A tyrosine on a loop, flanked by an arginine and an asparagine, marked the binding site on protoporphyrinogen IX dehydrogenase [quinone] from Gammaproteobacteria. Nearby lay a helix rich in aromatic and aliphatic side chains, and a more polar patch bearing positive charges. All structures and binding changes described here were computed predictions, never experimental observations.

Target sequence: MKKKALLLYSTIDGQTFAIISKIVLRMTEEAEDIEHEVYDLWKMPELDLNEYSTILMGAAIRYNKFDKPFLNFIKKNYKALNEKNSAFFCVNLTARKPGKDTPETNGYARRFLAKTPWKPNLKAVFAGSLRYPRYSWYDKILIKFIMWMDGEKQDLSKEYNYTNWQKVDEFAQQFIALARK

Starting binder, a 66-residue minibinder: MTEEDKELLRKYGFDPDDEENDPIGQVLKQVGKNVSDEAVELVYEKKPSPEQLIKFKEWVEEYKAQ

Backbone model:
Amino acid sequence: MKKKALLLYSTIDGQTFAIISKIVLRMTEEAEDIEHEVYDLWKMPELDLNEYSTILMGAAIRYNKFDKPFLNFIKKNYKALNEKNSAFFCVNLTARKPGKDTPETNGYARRFLAKTPWKPNLKAVFAGSLRYPRYSWYDKILIKFIMWMDGEKQDLSKEYNYTNWQKVDEFAQQFIALARK
Amino acid sequence: MTEEDKELLRKYGFDPDDEENDPIGQVLKQVGKNVSDEAVELVYEKKPSPEQLIKFKEWVEEYKAQ
Repeated sequence: MKKKALLLYSTIDGQTFAIISKIVLRMTEEAEDIEHEVYDLWKMPELDLNEYSTILMGAAIRYNKFDKPFLNFIKKNYKALNEKNSAFFCVNLTARKPGKDTPETNGYARRFLAKTPWKPNLKAVFAGSLRYPRYSWYDKILIKFIMWMDGEKQDLSKEYNYTNWQKVDEFAQQFIALARK
Repeated sequence: MTEEDKELLRKYGFDPDDEENDPIGQVLKQVGKNVSDEAVELVYEKKPSPEQLIKFKEWVEEYKAQ
């Protein structure tokens, strides 16, 4: 009998989805024994969670908070999540910093994990990216404010991708192992 | 944040008691809903003071008045 994994994400900038896509690619290549389904938490249908033995949830930070669909799903379903194999990751820019790149040291992840009734078996934190060339004029006002506060100069013609894709790949391997339990 | 900081923010139109939308978020939403998540995250990382937030709010208001 095949194990079935549910992968849920919430993203605005696409980086959380990119990480989910890398995990799915690894599963497709190396875990044919595990069926999987992927849904955007903002657009997902009503699901019967009893169909899945393993659930992964990935989320990003917006306005210093996790998205409401992510938090609401946990509020509604934490008992089921705790009875299953489950994994969490979050994406935030703070994770680019040494000493802030684990669930225990990243402020967003640490505070969330301390407060949530959900106890995931596997946890990770990944850095996002800075994509200055894609920024609207609205973002330019924010960047001007940031530079004013610090006197720091940024090269606005560059994208800075801080994501450690080897770490993502290792997490994907850990998730496949979790899903086989 | 001190009560003195909160009173200063109230004077300039912030609601420092809003548990869902802190003063940083309040001014960032004034800029617009299309701001990128990473730029917002950078502002939070800098932990602007009440005085800095008030100055930024003035910039946003001046820009929109043009």

The binder's helix 3 formed the middle of the interface, helix 4 lay against the target's hydrophobic helix, and helix 2 and the loop after it added further contacts. Each step mutated the running best and was compared with it.

E45F was predicted to hurt binding. The binder's E45, on helix 3, had formed salt bridges with target R96 and K97, and the variant could not be placed on the target with confidence. A neutral ring probably made a poor partner for two positive charges.

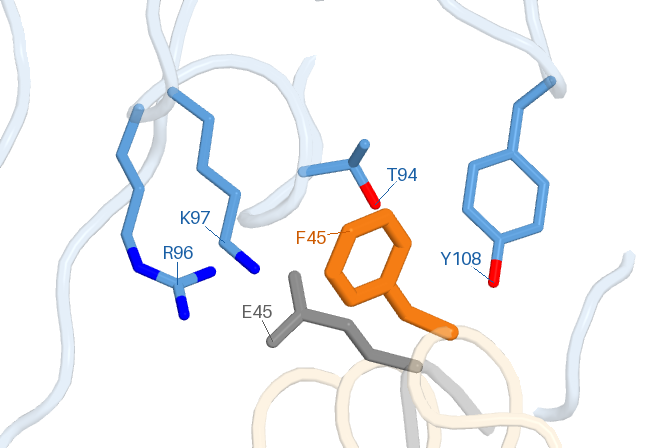
E45F near target R96 and K97, with the old side chain gray, the new one orange and target residues blue. The close-ups each come from a single predicted structure, whose polar contacts are dashed; the text counts only contacts that most of the models share.

After V31L+W59M, computed binding was about unchanged. On helix 2, leucine exchanged valine's contacts with target Y138 and L142 for one with I141. On helix 4, methionine kept tryptophan's contacts with target K144 and F145, left W148 and reached I141. One set of hydrophobic contacts seemed to stand in for another, and the starting design stayed.

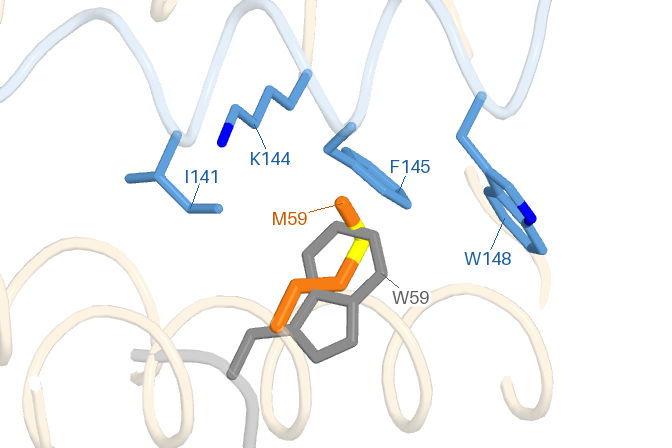
W59M beside target I141, K144, F145 and W148.

In silico, E20Q+D37A left affinity much as it was. Loop residue 20 kept its backbone hydrogen bond to target K65. On helix 3, alanine gave up a salt bridge with target R62, but also removed a negative charge near target D13 and bonded to that residue through its backbone. These effects may have cancelled, and neither mutation was kept.

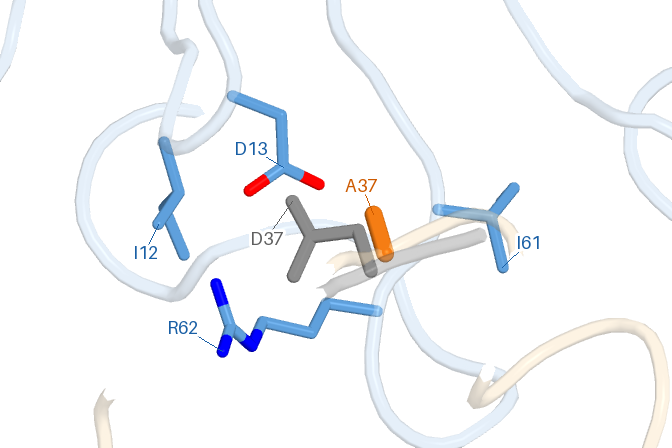
D37A with target I12, D13, I61 and R62.

Carrying E38Y+E41D, the binder was predicted to bind worse, and its placement became uncertain. Both positions lay on helix 3. E38 had rested against target L130 and Y135 and paired with R131, while E41 had hydrogen-bonded to the backbone of target L93 and T94. Tyrosine removed a charge and aspartate shortened the reach, so either could have been responsible.

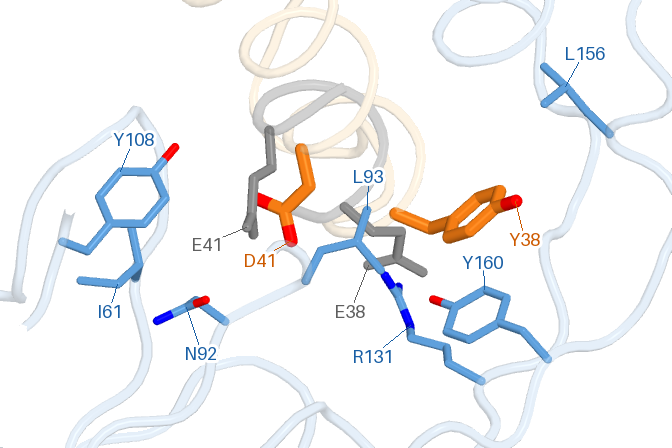
E38Y+E41D near target N92, L93, Y108 and R131.

The N21E+L42I variant was expected to bind less tightly than the running best, and gave no reliable complex. N21, in a loop, had only grazed target K65, whereas L42 on helix 3 had nestled against target L93, L130 and I146. Isoleucine branches closer to the backbone and may have fitted poorly, though it was not tested alone.

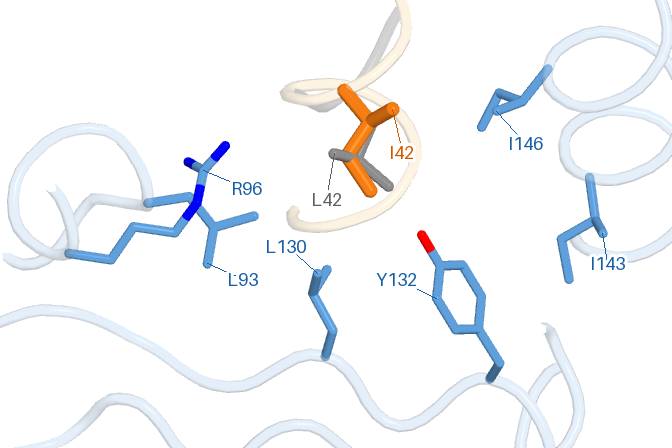
L42I among target L93, L130, Y132 and I146.

Against the target, A39L+Q52M performed better in the prediction and became the running best. On helix 3, A39 had touched only target L142, while leucine also reached Y135, D139, I143 and I146, apparently filling spare room. On helix 4, methionine kept glutamine's partners, target F145, W148 and M149, but offered them a less polar surface. Both changes were plausible contributors.

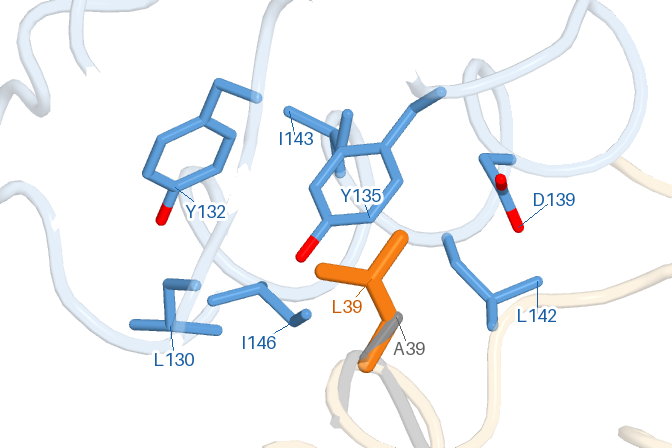
A39L among target Y135, D139, L142, I143 and I146.

K46G+W59M was predicted to help binding, and both mutations were carried forward. Glycine on helix 3 lost lysine's salt bridge with target D150 and scarcely met M149. M59 again traded target W148 for I141, and the backbone of binder K33 gained a hydrogen bond to target R62. The contacts did not readily explain the gain, and W59M had earlier been part of a neutral pair.

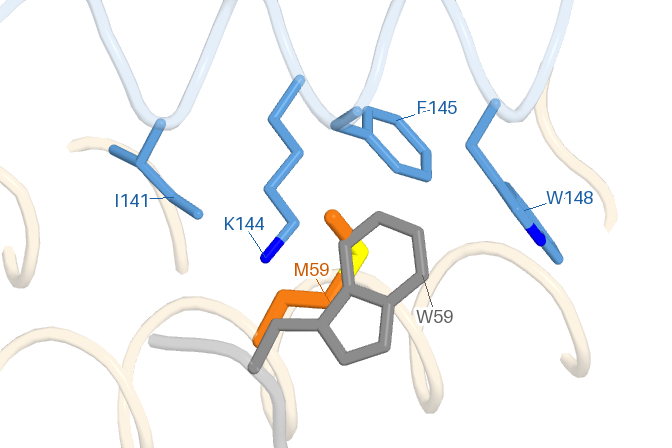
W59M against target I141, K144, F145 and W148.

Computed binding fell after N34R+K55L. In the loop before helix 3, N34 had lain against target Y138, while arginine moved to target R62 and Y63, bringing two positive charges together. On helix 4, leucine preserved lysine's contact with target W148. Repulsion was a possible cause, as was the loss of the bond between binder K33 and target R62.

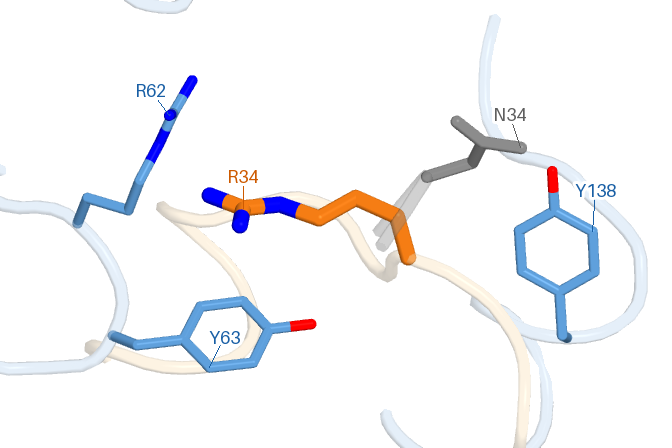
N34R near target R62, Y63 and Y138.

In silico, N34L+M59F lowered affinity. L34 left target Y138 and only brushed D139, and binder K33 again lost its bond to target R62. F59 touched target I141 but not methionine's other partners, K144 and F145. Both positions thus lost packing, which probably outweighed any benefit of larger hydrophobic side chains.

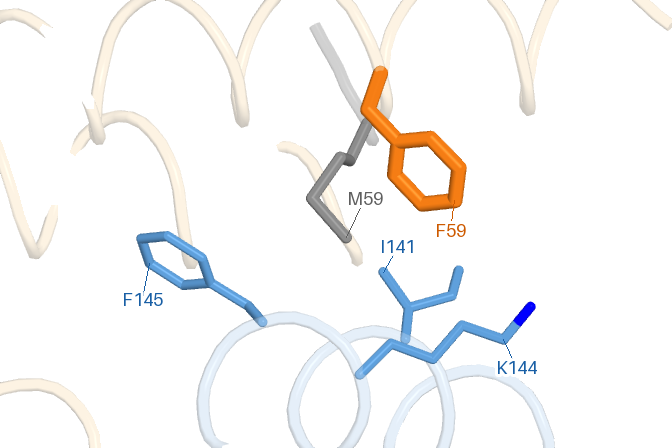
M59F beside target I141, K144 and F145.

With E45Q+Y63F, the binder was modelled as binding worse. Q45 replaced the salt bridges to target R96 and K97 with hydrogen bonds to T94 and R96. On helix 4, the binder's F63 still leaned on target W137 and I141 but lacked the hydroxyl that had bonded to the W137 backbone. Either loss could have mattered, although the result agreed with E45F in suggesting a need for charge at 45.

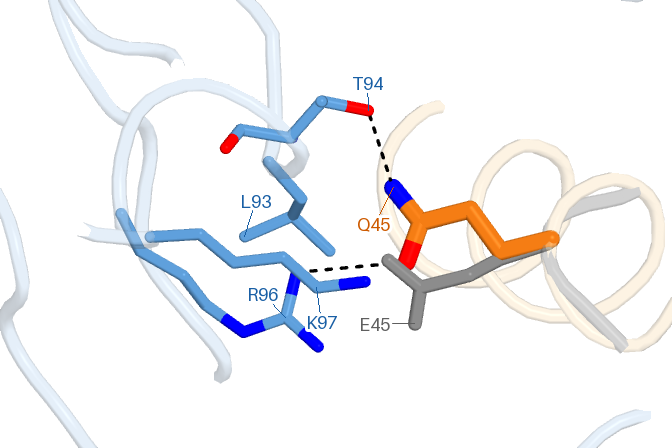
E45Q with target T94, R96 and K97.

The E20L+N34D variant was expected to bind far less tightly. E20, which by then formed a salt bridge with target K68, became a leucine that hardly reached K65. D34 left target Y138 and made a backbone hydrogen bond to S136. Every replacement of N34 had lost the Y138 contact and fared worse, but always alongside another mutation.

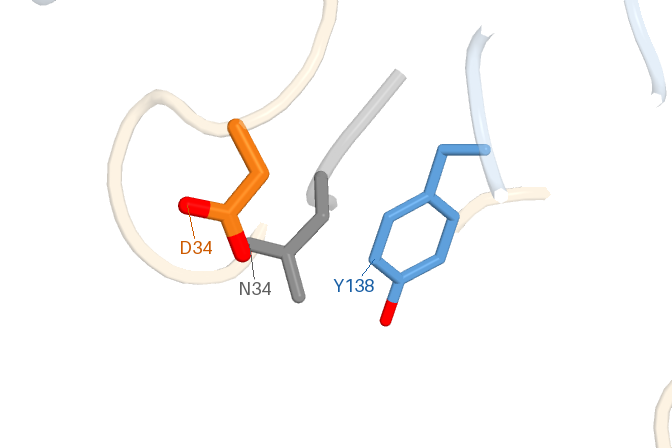
N34D near target Y138.

E38W performed far worse than the running best in the prediction. Glutamate had lain against target L130 and Y135 and hydrogen-bonded to Y135, despite sitting near the like-charged D13. Tryptophan abandoned L130 and Y135 for target D13, V91, N92, L93, G128 and S129. Its new contacts did not compensate, suggesting that the bulky ring was a poor substitute for glutamate's polar fit.

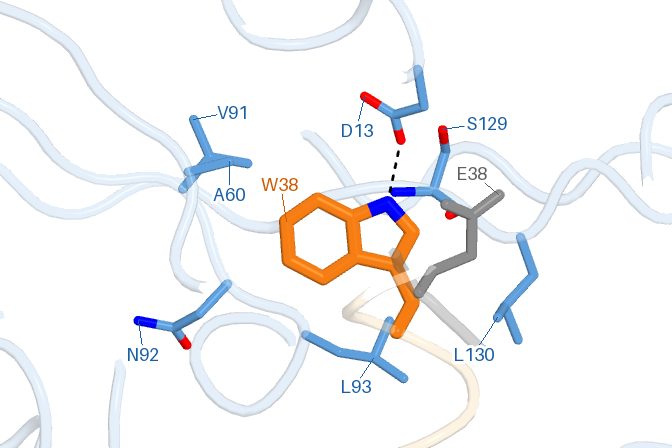
E38W among target D13, V91, N92, L93, S129 and L130.

G25M was predicted to help binding and joined the running best. Glycine on helix 2 had made no lasting contact, whereas methionine lay against the target's Y63. Neighboring contacts shifted too: binder V31 and K33 met target Y138 as N34 left it, and binder D37 bonded to the backbone of target Y63. This lone mutation probably worked by covering the tyrosine ring, and perhaps by steadying the helix.

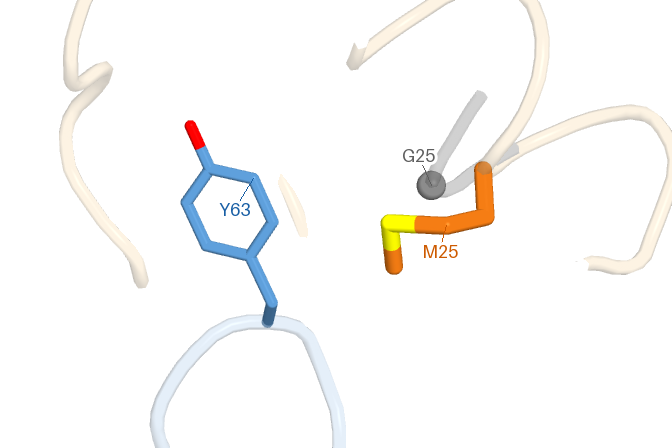
G25M beside target Y63.

After L39F+G46F, computed binding dropped sharply. F39 kept most of leucine's partners but lost target Y135, while F46 added contacts with target I146, M149 and D150. Binder E41 also lost a hydrogen bond to target T94, and K33 and V35 left target Y138. The rings may have displaced helix 3, though their effects could not be separated.

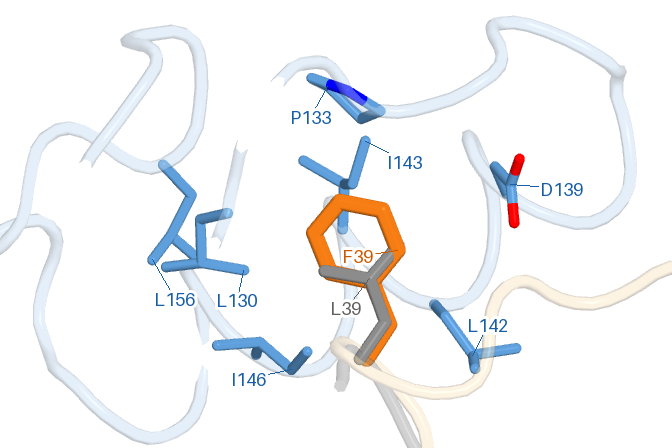
L39F among target D139, L142, I143 and I146.

In silico, L42M made little difference to affinity and was not kept. Methionine met the same target residues as leucine: L93, L130 and I146. Its flexible chain seemed to fit a space that the β-branched isoleucine may not have suited.

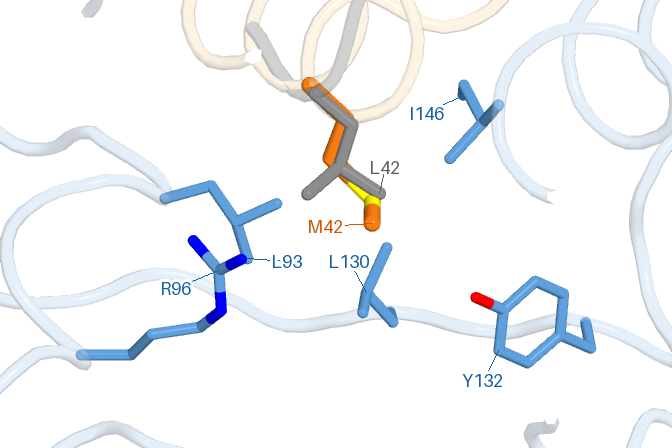
L42M among target L93, L130 and I146.

Carrying S36A+E38A, the binder was predicted to bind far worse and had no dependable position on the target. S36, just before helix 3, had hydrogen-bonded to target D139 through both side chain and backbone, and E38 had bonded to target Y135. Alanines could supply neither side-chain bond, which probably loosened this end of the helix.

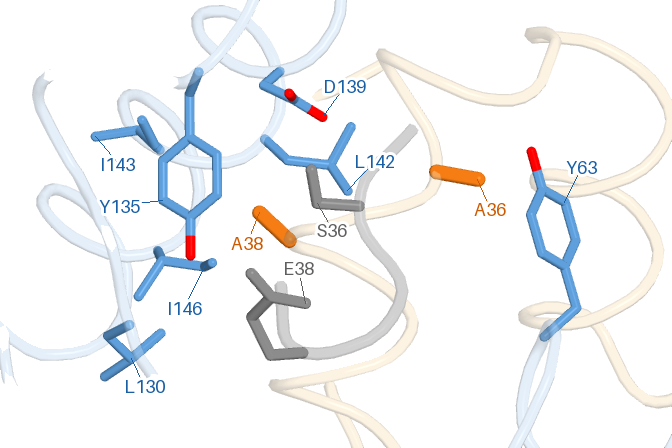
S36A+E38A laid onto the earlier design's pose, near target L130, Y135 and D139.

The K33L+L39E variant was expected to bind far less tightly, and its complex could not be modelled confidently. Loop residue K33 had rested on target Y138. L39 had sat among target L142, I143 and I146, next to D139. Burying a carboxylate there, beside another acid, was the likelier cause, although K33L was not tested separately.

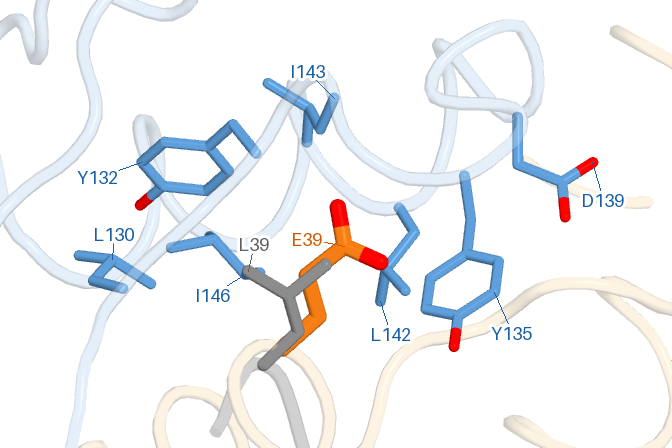
L39E among target Y135, D139, L142, I143 and I146.

The best design overall carried G25M+A39L+K46G+Q52M+W59M. It was predicted to bind far better than the start, with a confidently modelled interface.

Final sequence: MTEEDKELLRKYGFDPDDEENDPIMQVLKQVGKNVSDELVELVYEGKPSPEMLIKFKEMVEEYKAQ

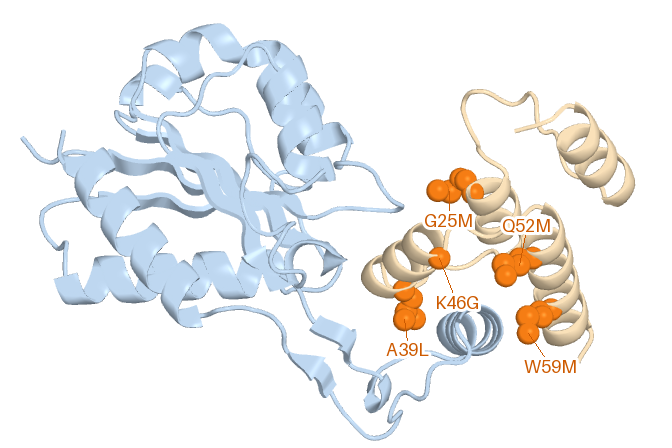
The final complex, with the target pale blue, the binder pale orange and side chains that differ from the start shown as orange spheres.

The predictions favored a hydrophobic center on binder helix 3: leucine at 39, leucine or methionine at 42, and V43, together covering target L93, L130, L142, I143 and I146. Methionine at binder 25 suited target Y63. The favored helix 4 set M52, F56 and M59 against the target helix around F145, although the methionines arrived only in paired mutations. Binder 46 did not need its salt bridge.

Around that center, the predictions favored keeping the binder's polar contacts: S36 with target D139, E38 with Y135, E41 with L93 and T94, and E45 with R96 and K97. The clearest things to avoid were large rings at binder 38 and 45. Paired mutations also argued, less firmly, against an acid or ring at 39, β-branching at 42, and replacing the binder's N34 or Y63.